Designing a nanobody against a Bacteroidota tautomerase family protein

The target was a tautomerase family protein from Bacteroidota, or possibly one domain of it.

Target sequence: MPILNLKISKELDNQEKGSIISSLTELTHTYLKKKKELMAITLTHIAQNNWFVNSESLETLKQHSFYLDIKVTDGTNSKDEKEAYIKAVFDLFESILDNIHTESYVYIEEVKADAYGYSGKTQEYRFIHSRLPRTN

The site comprised two helical stretches, Gln15 to Tyr31 and Lys87 to Ile96, together with the loop residues Lys10, Leu97 and Asp98. The binder was a 118-residue nanobody, numbered here sequentially along its chain rather than by an antibody convention.

Starting sequence: QVQLVETGGGLVQPGGSLKLSCAASGSLSDFLRVGWYRQAPGKQRELVATMVEVISKISEDSVKGRFTISRDNAKNTVYLQMNSLKPEDTAVYYCNAKDLRNTDVQYWGQGTQVTVSS

Here is the predicted structure of the unmutated complex.
């Protein structure tokens, strides 16, 4: 059930998008222990001349950057898991982006289970429902 | 385990071209970052180019526009095409693979010498 929103300054064709989605899915599964089939990922391209760090555009700096926002259910990941994930995601984009800016961010938002959901149900509902005795 | 073997180095005149090959003895997974490093005499090893699946990056400004990294998964081989070679490109070139799923796992080849001189 993680929600991933990626902003990236590099223009990507469809094959490159597929590569990044596959890598993010694998890293989120490996380091945060989330199921691959339950991840939602969006991509947004932000041109270098519209992306500013310390009041300078990435175009002027001749650099690239990314910003990953990931939402997970609160209490489902340890500090060590989050630290390893943050490192692994930065290492991925360092391998992909020319002159990556060191202020490229991974933001892990831990959301209360009653504060988000999909298909009209909260994550709290899904947690409680999975623990109820089956009648069939 | 992956074993890497570089070939294609040699002596070449300035302005010439070489294509380095890195044959892998094991499968190159989509989650291995593959790359080329070089080390000139008396200098630190430096990253030249990387590739993650289909996404390539040239890391050294001095070789942008002249060097290209590619891979052929059917042959388990990574390539470095080097054009417009300069004496400053003289180095031992190393193939490398790093596992994105376990950052402590890396594989190195033994290197191939590239010498650019008249």
């Amino acid at each position: 059930m993680p929600i991933l929103n990626l902003k990236i300054s590099k223009e990507l064709d469809n094959q490159e998008k597929g590569s990044i989605i596959s890598s993010l899915t694998e890293l989120t599964h490996t380091y945060l222990k989330k199921k691959k089939e339950l991840m939602a990922i969006t991509l947004t391209h932000i041109a270098q001349n519209n992306w500013f760090v310390n009041s300078e555009s990435l175009e002027t700096l001749k650099q690239h950057s990314f910003y990953l926002d990931i939402k997970v259910t609160d209490g489902t990941n340890s500090k060590d898991e989050k630290e390893a994930y943050i490192k692994a995601v930065f290492d991925l984009f360092e391998s992909i982006l020319d002159n990556i800016h060191t202020e490229s961010y991974v933001y892990i938002e831990e959301v209360k289970a009653d504060a988000y959901g999909y298909s009209g149900k909260t994550q709290e509902y899904r947690f409680i429902h999975s623990r109820l005795p089956r009648t069939n | 385990q992956v074993q890497l073997v570089e070939t294609g180095g040699g002596l070449v005149q300035p302005g010439g071209s070489l294509k380095l090959s890195c044959a892998a003895s094991g499968s190159l997974s989509d989650f291995l970052r593959v790359g080329w490093y070089r080390q000139a005499p008396g200098k630190q090893r430096e990253l030249v180019a990387t590739m993650v699946e289909v996404i390539s990056k040239i890391s050294e400004d001095s070789v942008k526009g002249r060097f290209t990294i590619s891979r052929d998964n059917a042959k388990n081989t990574v390539y470095l095409q080097m054009n417009s070679l300069k004496p400053e490109d003289t180095a031992v070139y190393y193939c490398n693979a790093k596992d994105l799923r376990n950052t402590d796992v890396q594989y190195w080849g033994q290197g191939t010498q590239v010498t650019v001189s008249s």

All structures and binding effects described here came from calculation, not experiment. Each mutant was made from, and compared with, the best design so far, called the current lead. At first this was the starting nanobody.

1. The first mutant had two CDR2 edits: isoleucine in place of Val54, which lay against the target's Gln15 and Glu16, and arginine in place of Lys57, which hydrogen-bonded to the backbone of target Glu94 and contacted Ser95 through Asp98. Predicted binding was essentially unchanged, and the edits were not kept. Ile54 touched Gln15 and Ser19, while Arg57 retained the hydrogen bond and the contacts with Leu97 and Asp98. The binder's Val52 lost its contact with Ile96. Both edits preserved side-chain character, which probably explains their small combined effect.

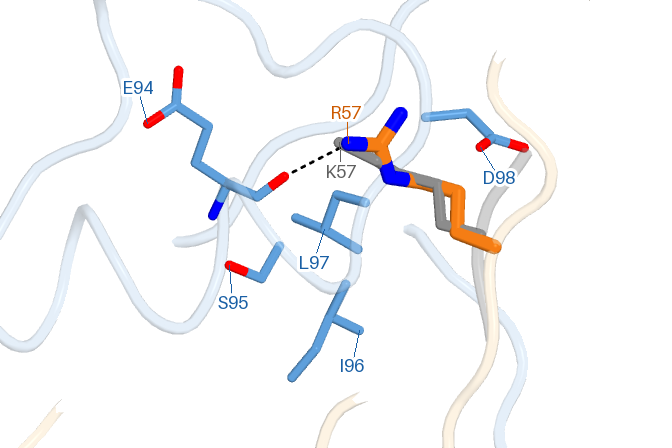
Arginine in place of Lys57 beside target Glu94 to Asp98, with the old side chain gray, the new one orange and target residues blue. Only one of the repeated predictions is pictured each time, with dashes for its possible hydrogen bonds; the description keeps to bonds found in a majority of the models.

2. Glycine was put in place of Phe31, a CDR1 residue resting on the target's Ser23 and Glu26. This mutant was a poorer predicted binder and was dropped. Gly31 made no lasting contact, although the binder's Arg33 gained a hydrogen bond to Ser95. Exchanging a large ring for the most flexible residue may have left the loop less well supported.

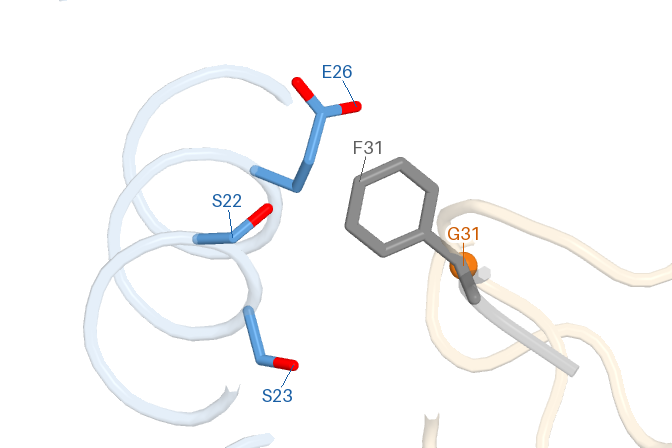
Glycine in place of Phe31, with target Ser22, Ser23 and Glu26.

3. In CDR3, asparagine was tried in place of Leu100, which touched the target's Leu92 and formed a backbone hydrogen bond to Tyr31. The edit was predicted to be severely damaging and was discarded. The mutant could not be placed reliably on the target. A polar amide was probably ill suited to this hydrophobic patch, where it would shed water without finding replacement partners.

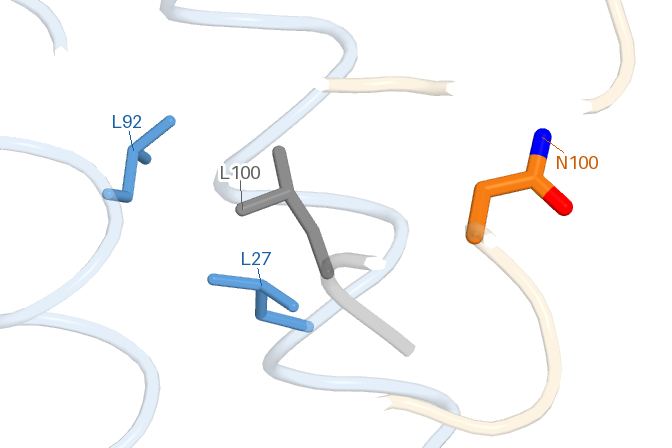
Asparagine in place of Leu100, overlaid on the earlier design's pose, with target Leu27 and Leu92.

4. This mutant combined lysine in place of Ile55 with tyrosine in place of Lys57. Ile55 had nestled among the target's Glu16, Ser19, Ile20 and Ile96, and Lys57 had bonded to the Glu94 backbone. Predicted affinity was far lower, so the current lead stood. No dependable binding geometry emerged. A charge pushed against two isoleucines could be responsible, as could the loss of Lys57, but the edits could not be separated.

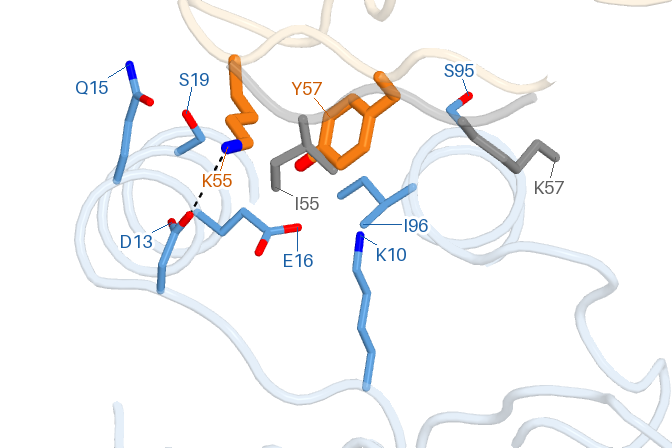
Lysine in place of Ile55 and tyrosine in place of Lys57, with target residues including Glu16, Ser19, Ser95 and Ile96.

5. Methionine was placed at the CDR3 position of Arg101, which lay against the target's Glu26 and hydrogen-bonded through its backbone to Tyr31. The edit was expected to reduce affinity sharply and was not retained. The modelled arrangement became uncertain. Since methionine offers the same backbone groups, the arginine side chain seemed to matter, perhaps for its positive charge near Glu26.

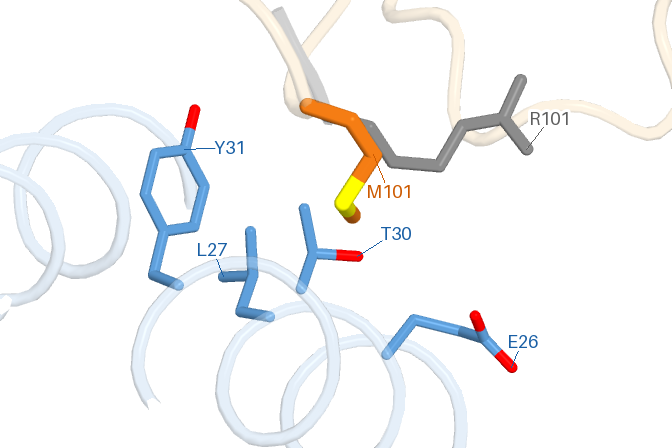
Methionine in place of Arg101, with target Glu26, Leu27, Thr30 and Tyr31.

6. The next edit was glycine in place of Glu53, a CDR2 residue that touched and hydrogen-bonded to the target's Ser19. Predicted binding was improved, and this mutant became the current lead. Gly53 only grazed Ser19, while the binder's Arg101 gained a salt bridge to Glu26. Removing a negative charge near a helix bearing Glu16 and Glu26 may have been worth more than the lost hydrogen bond.

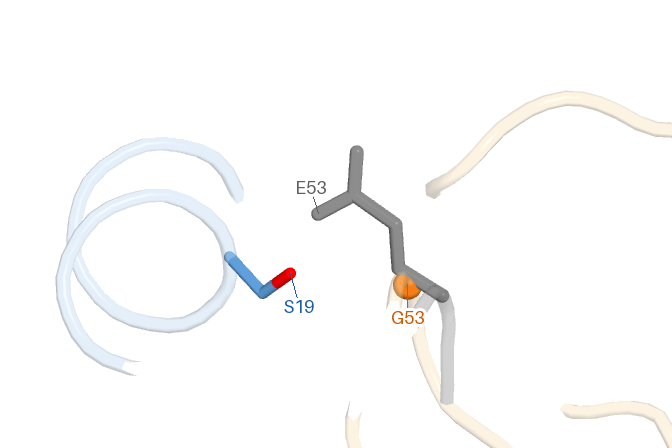
Glycine in place of Glu53, with target Ser19.

7. Tyrosine in place of Phe31 was paired with histidine in place of Lys57. Phe31 had touched the target's Ser22, Ser23 and Glu26, and Lys57 had bonded to the backbones of Glu94 and Leu97. The pair was predicted to be tolerated, without benefit, and was not carried forward. Tyr31 of the binder made no persistent contact. His57 lay along Ile96 to Asp98 and hydrogen-bonded to Asp98, which also gained a salt bridge from the binder's Lys64, while Arg101 stopped packing against Glu26. The new polar contacts may have offset the losses.

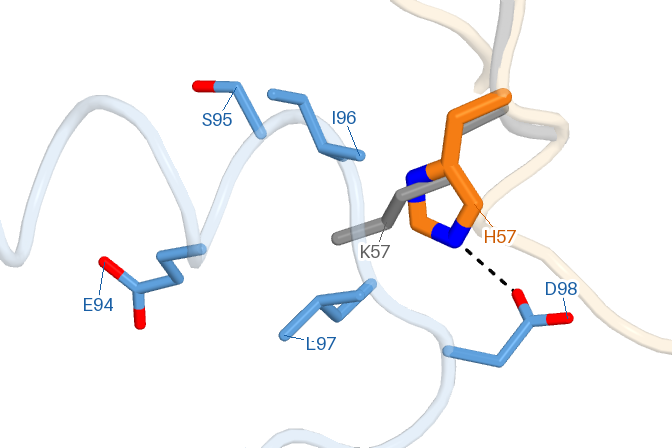
Histidine in place of Lys57, with target Glu94 to Asp98.

8. Isoleucine was tried in place of Val52, a CDR2 residue in only glancing contact with the target's Ser19, Ser23, Leu92, Ser95 and Ile96. Predicted affinity was about the same, and valine stayed. Ile52 settled against Leu92 and Ile96, but the salt bridge from the binder's Arg101 to Glu26 disappeared. The extra carbon apparently fitted without bringing a net gain.

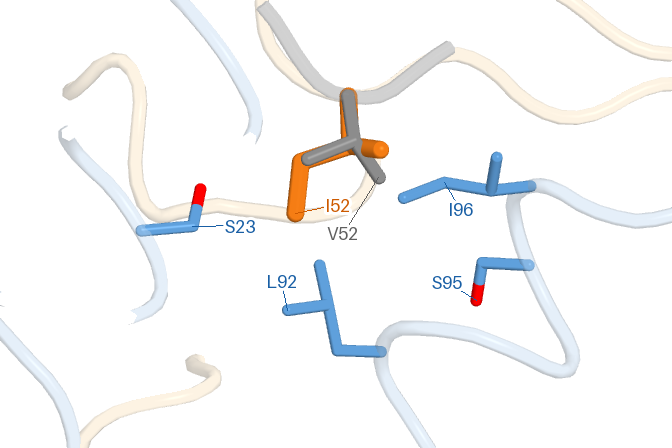
Isoleucine in place of Val52, with target Ser23, Leu92, Ser95 and Ile96.

9. Leucine was put in place of Gly53, which had only brushed the target's Ser19. The mutant was a better predicted binder and became the current lead. Leu53 rested on Ser19, and the binder's Leu32 gained contacts with Leu27, Asp91 and Leu92. Meanwhile Val54 lost touch with Glu16, and Arg101 lost both its packing and its salt bridge with Glu26. Leucine plausibly restored contact without restoring glutamate's charge, and the new hydrophobic contacts of Leu32 may have helped.

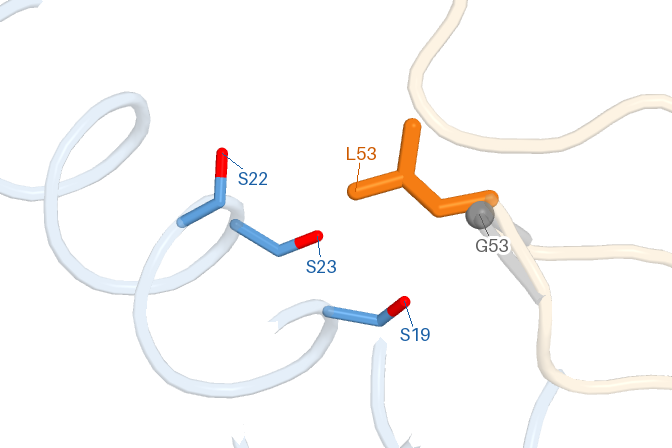
Leucine in place of Gly53, with target Ser19, Ser22 and Ser23.

10. Serine was introduced in place of Lys57, which bonded to the backbones of the target's Glu94 and Leu97 and touched Ser95, Leu97 and Asp98. Predicted binding was greatly reduced, and lysine was kept. The mutant had no well-defined position on the target. Serine can donate a hydrogen bond, but it was probably too short to reach the partners available to lysine, arginine or histidine.

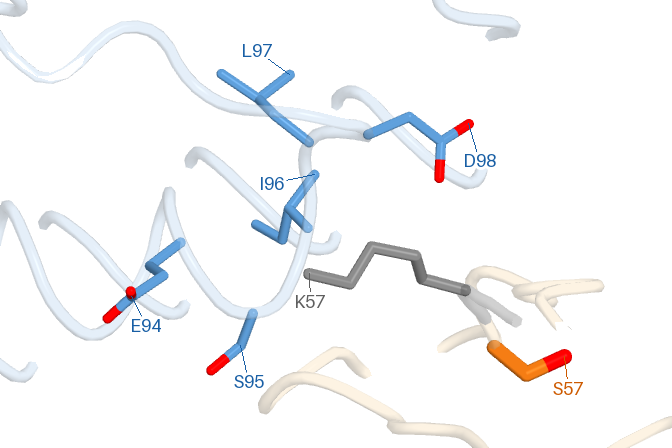
Serine in place of Lys57, overlaid on the earlier design's pose, with target Glu94 to Asp98.

11. Two CDR3 edits came together: methionine in place of Leu100, which now touched the target's Glu26 and bonded through its backbone to Tyr31, and asparagine in place of Gln106, which had no regular contact. The combination was expected to enhance affinity and became the current lead. Met100 kept the backbone bond and lay against Leu27, Asn106 made no regular contact either, and a salt bridge from the binder's Lys98 to Asp91 was lost. A flexible hydrophobic chain may suit this patch, as asparagine at position 100 apparently did not, but neither edit could be credited alone.

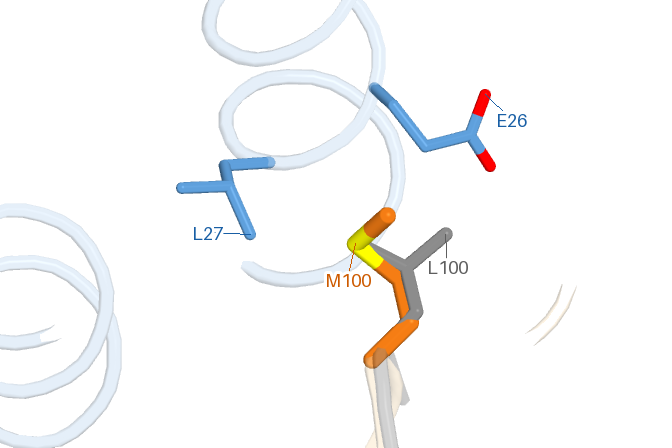
Methionine in place of Leu100, with target Glu26 and Leu27.

12. Leucine was tried in place of Lys57, which still bonded to the target's backbone at Glu94 and Leu97. This mutant was a much poorer predicted binder and was set aside. Its placement on the target was unreliable. Leucine offered bulk but no side-chain hydrogen-bond donor, suggesting that packing alone was insufficient here.

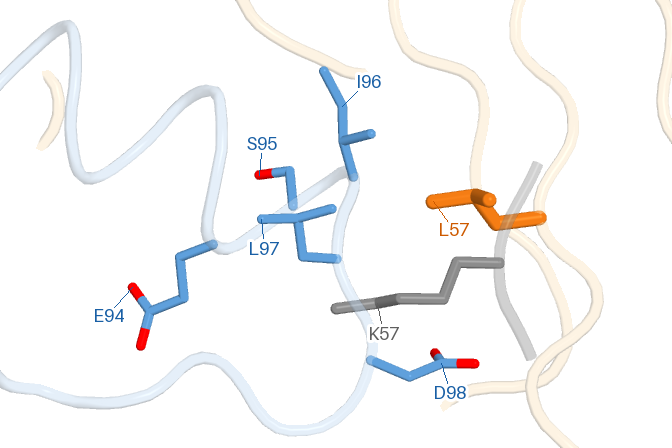
Leucine in place of Lys57, with target Glu94 to Asp98.

13. Alanine was put in place of Asp99, a CDR3 residue with no sustained target contact. Predicted affinity was lower, and the current lead was retained. Ala99 made no such contact either, so the contacts did not explain the result. Aspartate may have helped shape the loop.

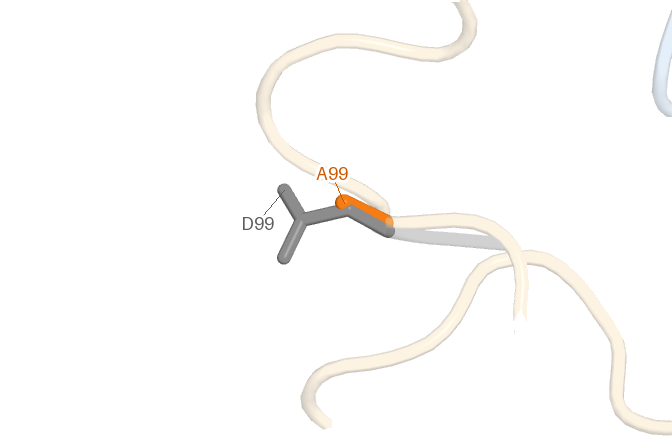
Alanine in place of the binder's Asp99, with no target residue near enough to be drawn.

14. Leucine in place of Lys57 was combined with glutamine in place of Arg101. The lysine had bonded to the target's Glu94 and Leu97, and the arginine's backbone to Tyr31. The pair was predicted to be highly damaging and was not adopted. No trustworthy model of the complex resulted. Leu57 alone had already caused a large predicted loss, so the effect of glutamine remained unknown.

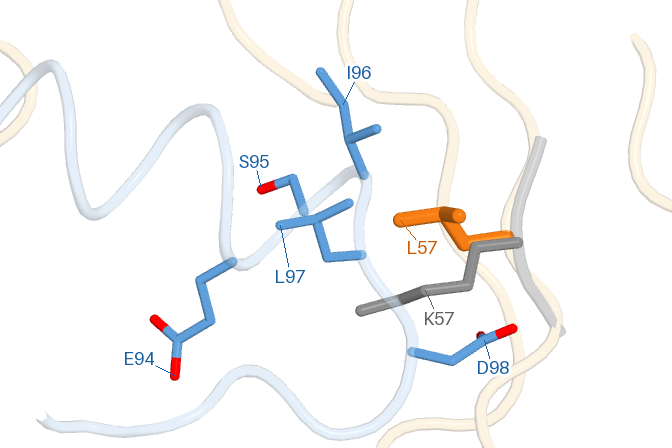
Leucine in place of Lys57, overlaid on the earlier design's pose, with target Glu94 to Asp98.

15. Glycine was introduced in place of Lys57, removing the side chain that lay along the target's Ser95, Leu97 and Asp98. Predicted binding was much reduced, and the current lead stood. The mutant's binding position was uncertain. Glycine presumably supplied neither the reach nor the polar tip needed at the end of this helix.

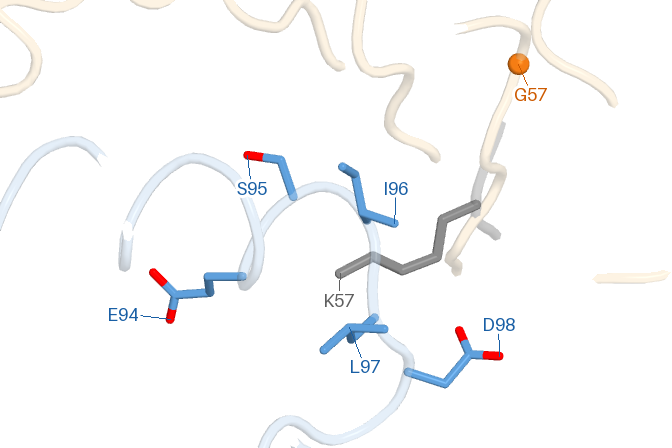
Glycine in place of Lys57, overlaid on the earlier design's pose, with target Glu94 to Asp98.

The best design overall was mutant 11, with leucine in place of Glu53, methionine in place of Leu100 and asparagine in place of Gln106. It was a far better predicted binder than the starting nanobody, and its interface was modelled with confidence.

Final sequence: QVQLVETGGGLVQPGGSLKLSCAASGSLSDFLRVGWYRQAPGKQRELVATMVLVISKISEDSVKGRFTISRDNAKNTVYLQMNSLKPEDTAVYYCNAKDMRNTDVNYWGQGTQVTVSS

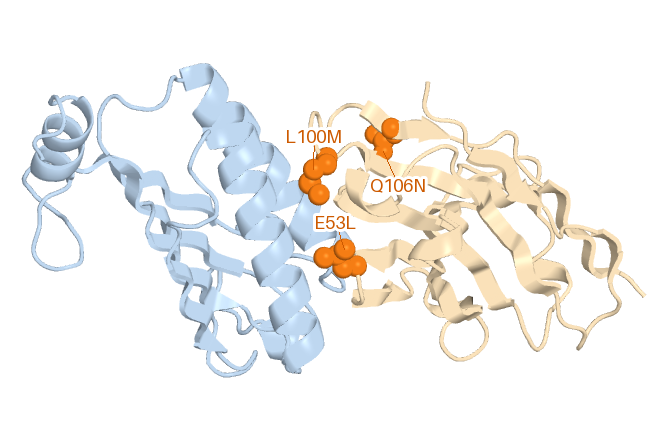
The final complex, with the target pale blue, the binder pale orange and side chains that differ from the start as orange spheres.

Against this target, the predictions favored a hydrophobic center with polar anchors around it. The binder's Leu32, Val52, Ile55 and Met100 covered the target's Ile20, Leu27, Leu92 and Ile96. Position 100 suited methionine or leucine, and position 53, over Ser19, suited leucine better than glycine and glycine better than glutamate. Position 57 favored a far-reaching, nitrogen-bearing hydrogen-bond donor facing Glu94 to Asp98: lysine, with arginine and histidine tolerated in paired edits. The binder's Thr50 bonded to the Ser95 backbone, the backbone of residues 100 to 102 to the target's Tyr31, and Thr103 to Asp91, while Asp104 formed a salt bridge with Lys87; of these, only positions 100 and 101 were varied.

The predictions also favored keeping Arg101, Asp99 and an aromatic residue at binder position 31, although their final contacts did not explain why. They argued against serine, glycine or leucine at 57, asparagine at 100, methionine at 101, alanine at 99, glycine at 31, and the pairing of Lys55 with Tyr57.